The target was a homing endonuclease LAGLIDADG domain-containing protein from unclassified Nitrososphaerota.

Target sequence: MGAMAALAAEMDRREREDMTPMRLLVLLLGTMGEIKHKTRLQKYAFLADSQYSQSQDGSKTKDLVCRWKLHRCGPFSEYLDLCVREAMDARLVTASEIRANKSRHTTYRLTVRGNAEHRRLLQSRKRVSRSIRGLLARFQHDSSEAALAKLVAKTTLETNLPGPAHAAC

Starting minibinder: SVEQLKASLRRQLQRSPFFTLAFLVFLDNLDEIYAEMIAAVRAAGGGGAADARIAALRQQKKELRKELTKEFKKEYKKELRRKRR

All structures and changes in binding described here were predicted by computer, and none was measured at the bench.

The first design made the binder replacement Q4->P in helix 1, and computed binding went up. Glutamine had rested on target A5 and hydrogen-bonded to its backbone. Proline gave up that bond but lay against both M4 and A5, while binder L5 let go of target A8. The broader nonpolar contact of the ring may have outweighed those losses. This design became the reference, the one to build on and compare against.

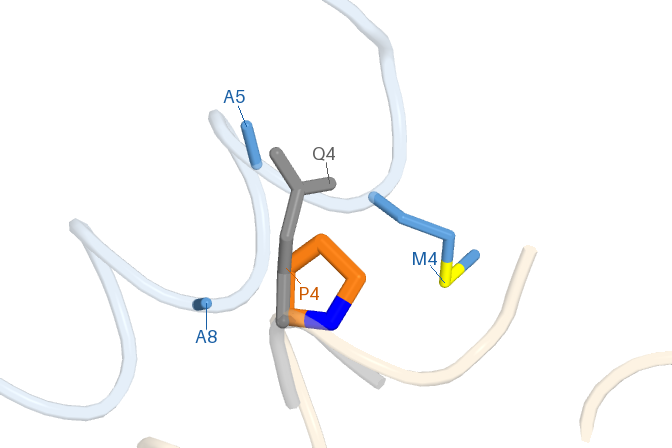
Binder Q4->P beside target M4, A5 and A8, with the old side chain in gray, the new one in orange and target residues in blue. These views use one predicted model apiece and draw its polar contacts as dashes; the text goes by what most predictions agree on, which may be fewer bonds.

Next came L21->N, L24->F and L30->N in binder helix 2, together predicted to weaken binding greatly. L21 had nestled among target P21, Y79, L82 and C83; asparagine kept only C83, plus the backbone hydrogen bond to E86. N30 held target M11 but lost L7, whereas F24 added target L82 to its contact with Y79. Putting polar amides on greasy surfaces was the likely cost, though no replacement was tested alone.

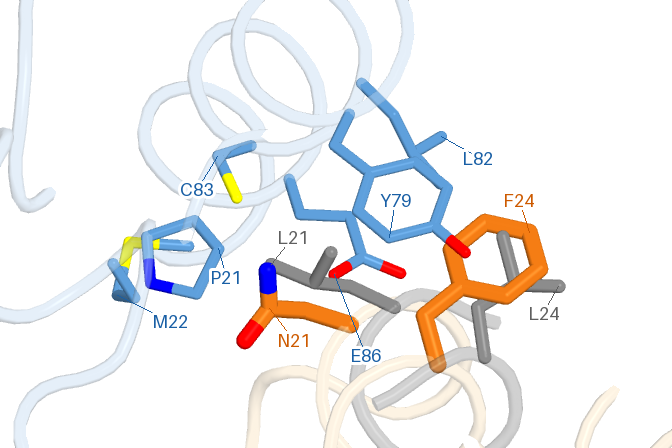
Binder L21->N and L24->F with target P21, M22, Y79, L82, C83 and E86.

With Q12->M in helix 1, computed binding stayed about the same, and the reference stood. Glutamine had hydrogen-bonded to target D12 and the backbone of M11. Methionine could do neither, but still leaned on E15. Those bonds apparently added little, as often happens where water can serve as an alternative partner.

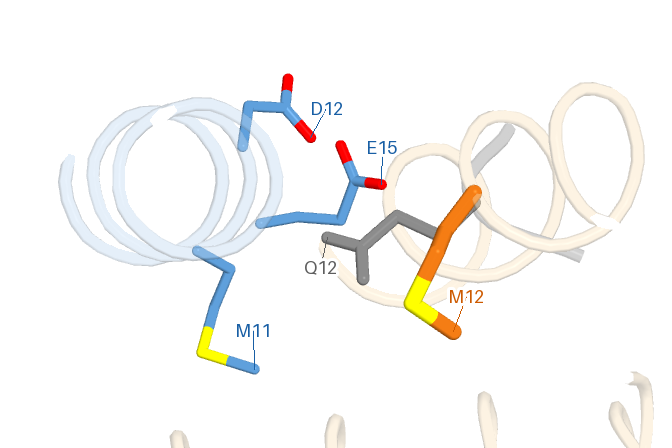
Binder Q12->M near target M11, D12 and E15.

F19->W, in helix 2, was disfavored by the calculation. Both the original ring and the larger indole merely grazed target E86, so the contacts did not explain the decline.

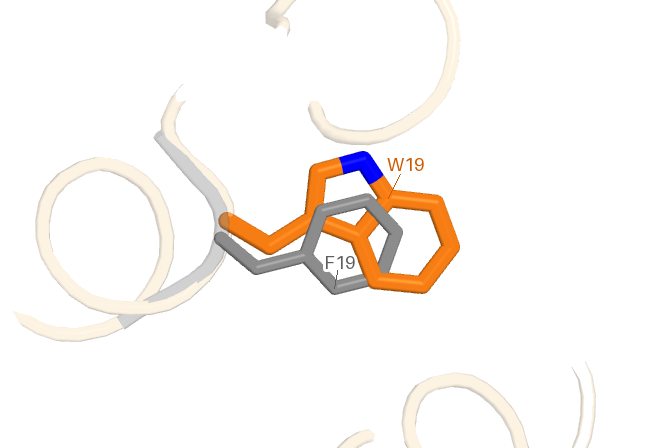
Binder F19->W, with no target residue near enough to be drawn.

A design combining S8->I and Q12->E in helix 1 with D28->E in helix 2 was predicted to bind far more weakly. In the reference, binder S8 and Q12 both hydrogen-bonded to target D12, while D28 formed a salt bridge with target R67 and a hydrogen bond with Y79. The new binder could not be placed reliably, so any explanation is tentative. An added negative charge near target D12 and E15 might have been repelled, or the longer acid at position 28 might have fitted its partners poorly.

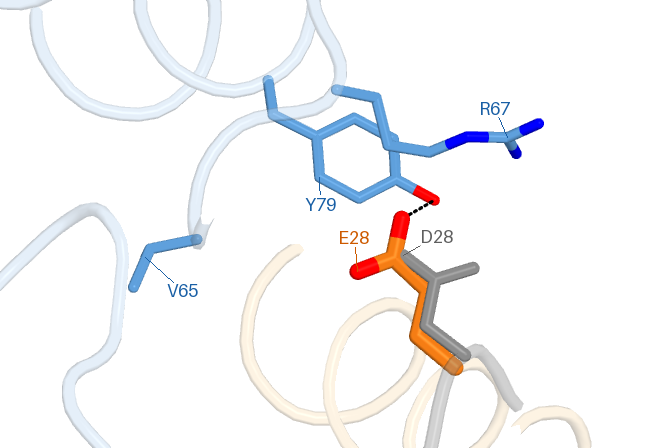
Binder D28->E with target V65, R67 and Y79.

When F26->I and L30->G were made in helix 2, the modelled interface deteriorated. Binder F26 and L30 had both pressed against target M11, with L30 also reaching L7. Their smaller successors only brushed M11, and binder N29 lost its hold there too. New contacts from binder L5 and Y34 did not compensate, suggesting that this methionine needed substantial nonpolar cover from helix 2. Glycine may also have loosened the helix.

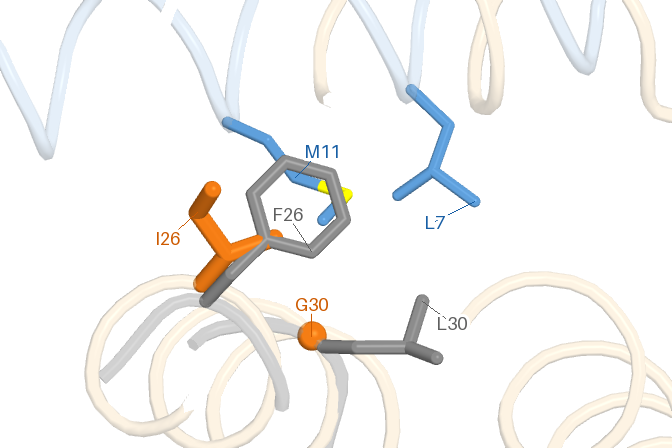
Binder L30->G and F26->I opposite target L7 and M11.

P4->I, back in helix 1, lowered computed binding. Isoleucine touched target A5 but not M4, much as the original glutamine had. Nearby, binder L5 picked up target M4 and A8, while binder S8 slipped off A8. Hydrophobicity alone thus seemed insufficient; proline may have owed its advantage to its compact ring, or to a rigid backbone that suits the beginning of a helix.

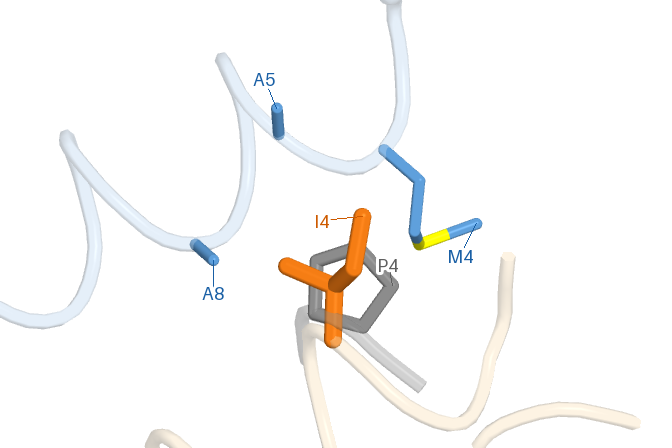
Binder P4->I alongside target M4, A5 and A8.

The calculation was then given T20->R with L30->F, both in helix 2, and strongly disfavored the pair. Arginine made a salt bridge to target E86 but abandoned threonine's contact with L82. The backbone hydrogen bonds from binder positions 20 and 21 to E86 disappeared, and binder L21 also came away from L82. F30 kept target M11 but lost L7. Either bulky residue could have been responsible, and the new salt bridge did not make up for the disruption.

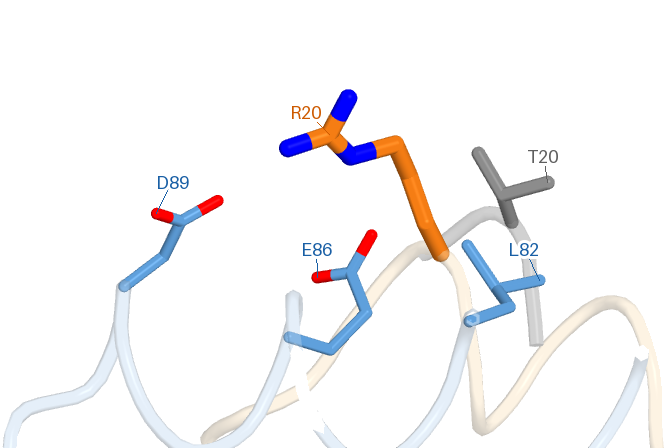
Binder T20->R with target L82, E86 and D89.

V2->G in helix 1 and L21->K in helix 2 sent computed binding sharply down. Valine had only skimmed target M4, and glycine made no lasting contact. Lysine paired with target E86 and kept C83, but left P21, Y79 and L82, while binder T20 lost its backbone bond to E86. Placing a charge in that nonpolar patch was probably the larger problem.

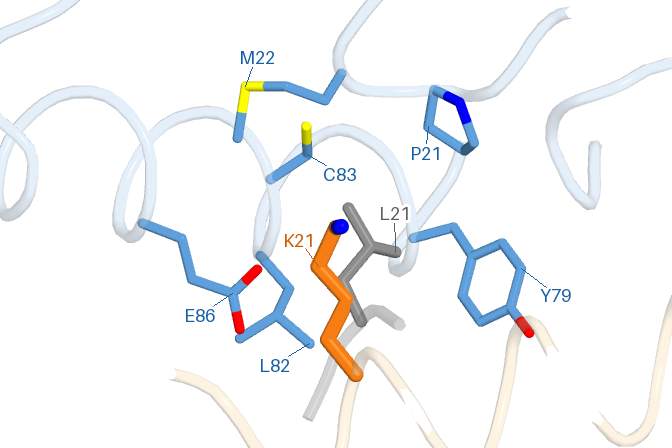
Binder L21->K among target P21, M22, Y79, L82, C83 and E86.

T20->S on its own made little difference to predicted binding and was not kept. Serine preserved both the contact with target L82 and the backbone hydrogen bond to E86, so threonine's extra methyl group appeared dispensable.

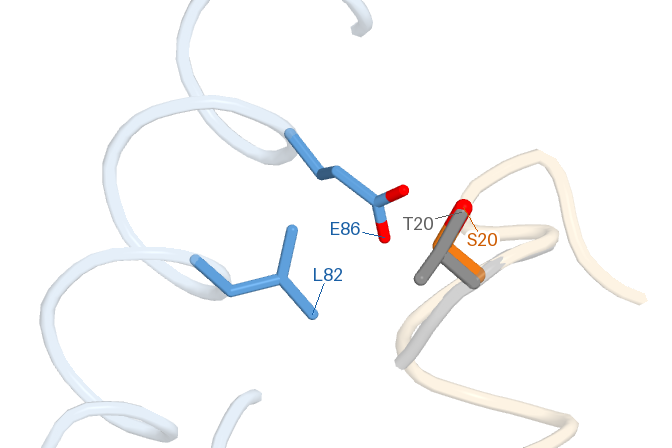
Binder T20->S next to target L82 and E86.

Q12->M returned alongside the helix 2 replacements F26->S and I33->F, and the set was predicted to weaken binding. F33 met the same target residues as isoleucine had: L7, E10, M11 and R14. S26, however, hardly reached M11, binder L30 lost both L7 and M11, and binder E36 lost its salt bridge to R14. Since Q12->M alone had been neutral, suspicion fell on a gap at position 26, crowding at position 33, or both.

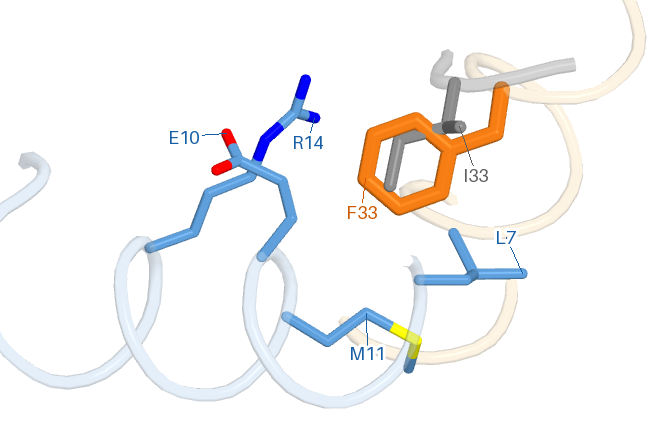
Binder I33->F against target L7, E10, M11 and R14.

With F18->Y in the loop before helix 2 and L21->I within that helix, the modelled interface improved, making this the new reference. Tyrosine retained target M22, E86 and L92 but not A90. Isoleucine released target C83 while holding P21, Y79, L82 and the backbone bond to E86. Unlike asparagine or lysine, it kept the site nonpolar, and its branched shape may have fitted more snugly. Still, the contacts offered no clear reason for the gain, and neither replacement could be credited separately.

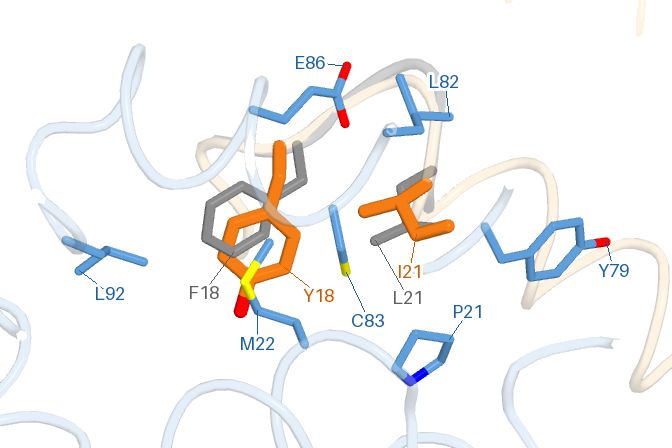
Binder L21->I and F18->Y with target P21, M22, Y79, L82, C83, E86 and L92.

Q12->D in helix 1 and Y34->F in helix 2 left computed binding essentially level, and neither was carried forward. Aspartate lost glutamine's hydrogen bonds and sat near the like charge of target E15, another sign that position 12 was forgiving. Binder residue 34 stayed at the fringe of target L7, with or without its hydroxyl.

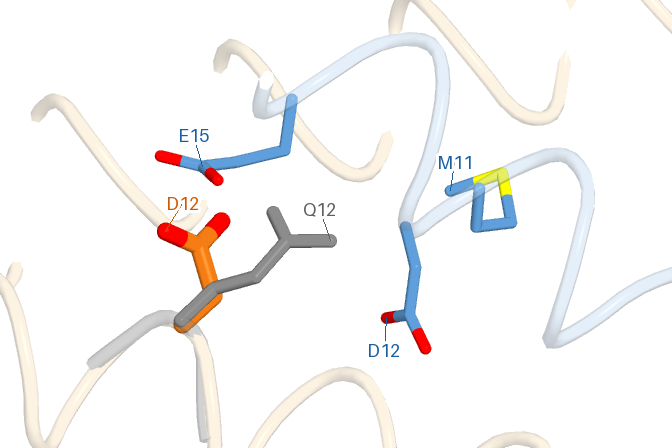
Binder Q12->D beside target M11, D12 and E15.

T20->I in helix 2, paired with L80->K in helix 3, was neither favored nor disfavored by the calculation, so the reference remained. Isoleucine gave up a side-chain hydrogen bond to target E86, but rested against L82 and E86 and kept the backbone bond; binder F19 added a backbone bond of its own. This suggested that E86 depended mainly on the binder's main chain. Neither residue at binder position 80 engaged the target consistently.

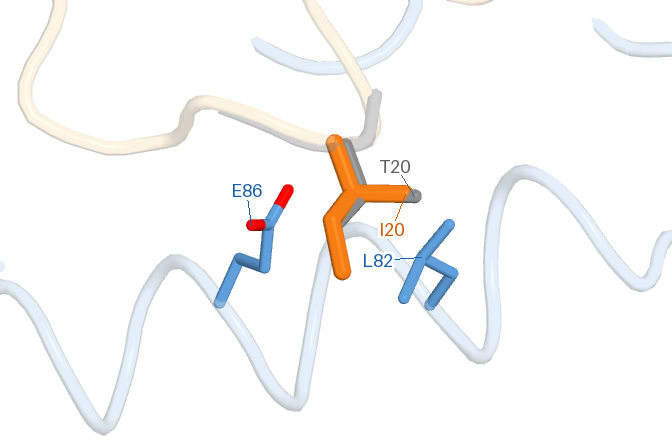
Binder T20->I with target L82 and E86.

The design carrying S8->L in helix 1, Y18->G in the loop and E32->K in helix 2 was predicted to bind more tightly and became the reference. Leucine traded serine's hydrogen bond to target D12 for packing across A8, M11 and D12. Glycine surrendered most of tyrosine's contacts, but neighboring binder P17 shifted from target A90 onto M22 and L92. K32 lost a salt bridge to target R14, yet the change also removed a negative charge near target D18 and D63. Better cover of M11 and less repulsion were both plausible contributors, though their effects could not be separated.

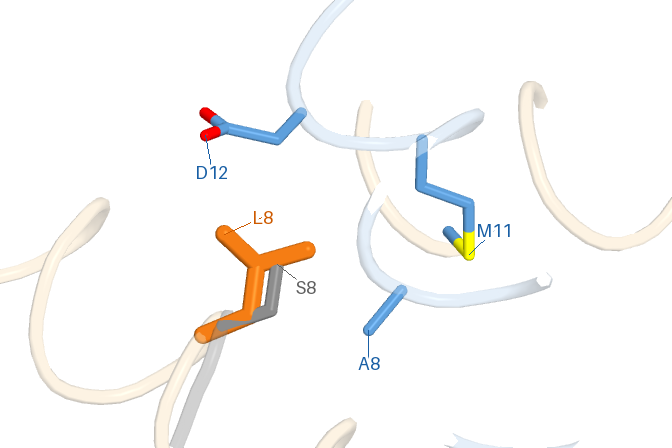
Binder S8->L facing target A8, M11 and D12.

After L5->V and Q12->N in helix 1 and I21->Y in helix 2, the modelled interface deteriorated badly. V5 exchanged target A8 for M4 while keeping L7, and N12 hydrogen-bonded to target E15. Tyrosine left target P21, Y79 and L82 for M22, C83 and E86, bonding to the backbone of M22. Binder P17 lost M22 and L92, and binder T20 lost L82. The ring was probably too large for isoleucine's place, although the other replacements may have contributed.

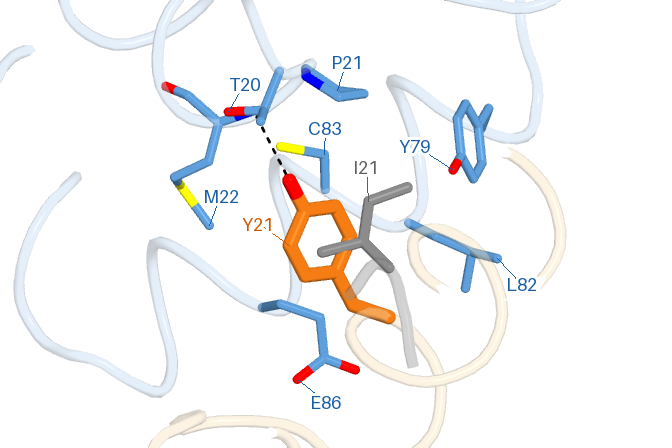
Binder I21->Y amid target T20, P21, M22, Y79, L82, C83 and E86.

The best design overall therefore differed from the start by Q4->P, S8->L, F18->G (by way of tyrosine), L21->I and E32->K. It was predicted to bind far more tightly than the starting minibinder, with a confidently modelled interface.

Its sequence: SVEPLKALLRRQLQRSPGFTIAFLVFLDNLDKIYAEMIAAVRAAGGGGAADARIAALRQQKKELRKELTKEFKKEYKKELRRKRR

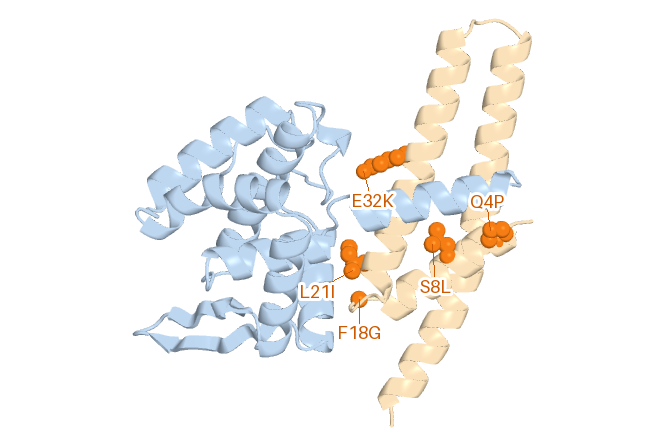
The whole final complex, with the target in pale blue, the binder in pale orange and side chains that differ from the start as orange spheres.

For this target, the predictions favored nonpolar cover of two patches. On target P21, Y79 and L82, they favored a medium-sized aliphatic residue at binder position 21, isoleucine in the best design, supported by binder L24 and V25. Around target L7 and M11, they favored binder F26, L30 and I33, joined by L5 and L8, with binder P4 resting on target M4 and A5. The best design also kept backbone hydrogen bonds from positions 20 and 21 to target E86, and salt bridges from binder D28 to target R67 and from binder E36 to target R14, though the worth of each was never isolated.

Binder positions 12 and 18 allowed some variety, and position 20 accepted serine or isoleucine. The calculation disfavored isoleucine in place of proline at 4 and tryptophan at 19. Judging from combined replacements, it also argued against polar, charged or bulky aromatic residues at 21, smaller residues at 26, departures from leucine at 30, and salt bridges to target E86 gained at the expense of nonpolar packing.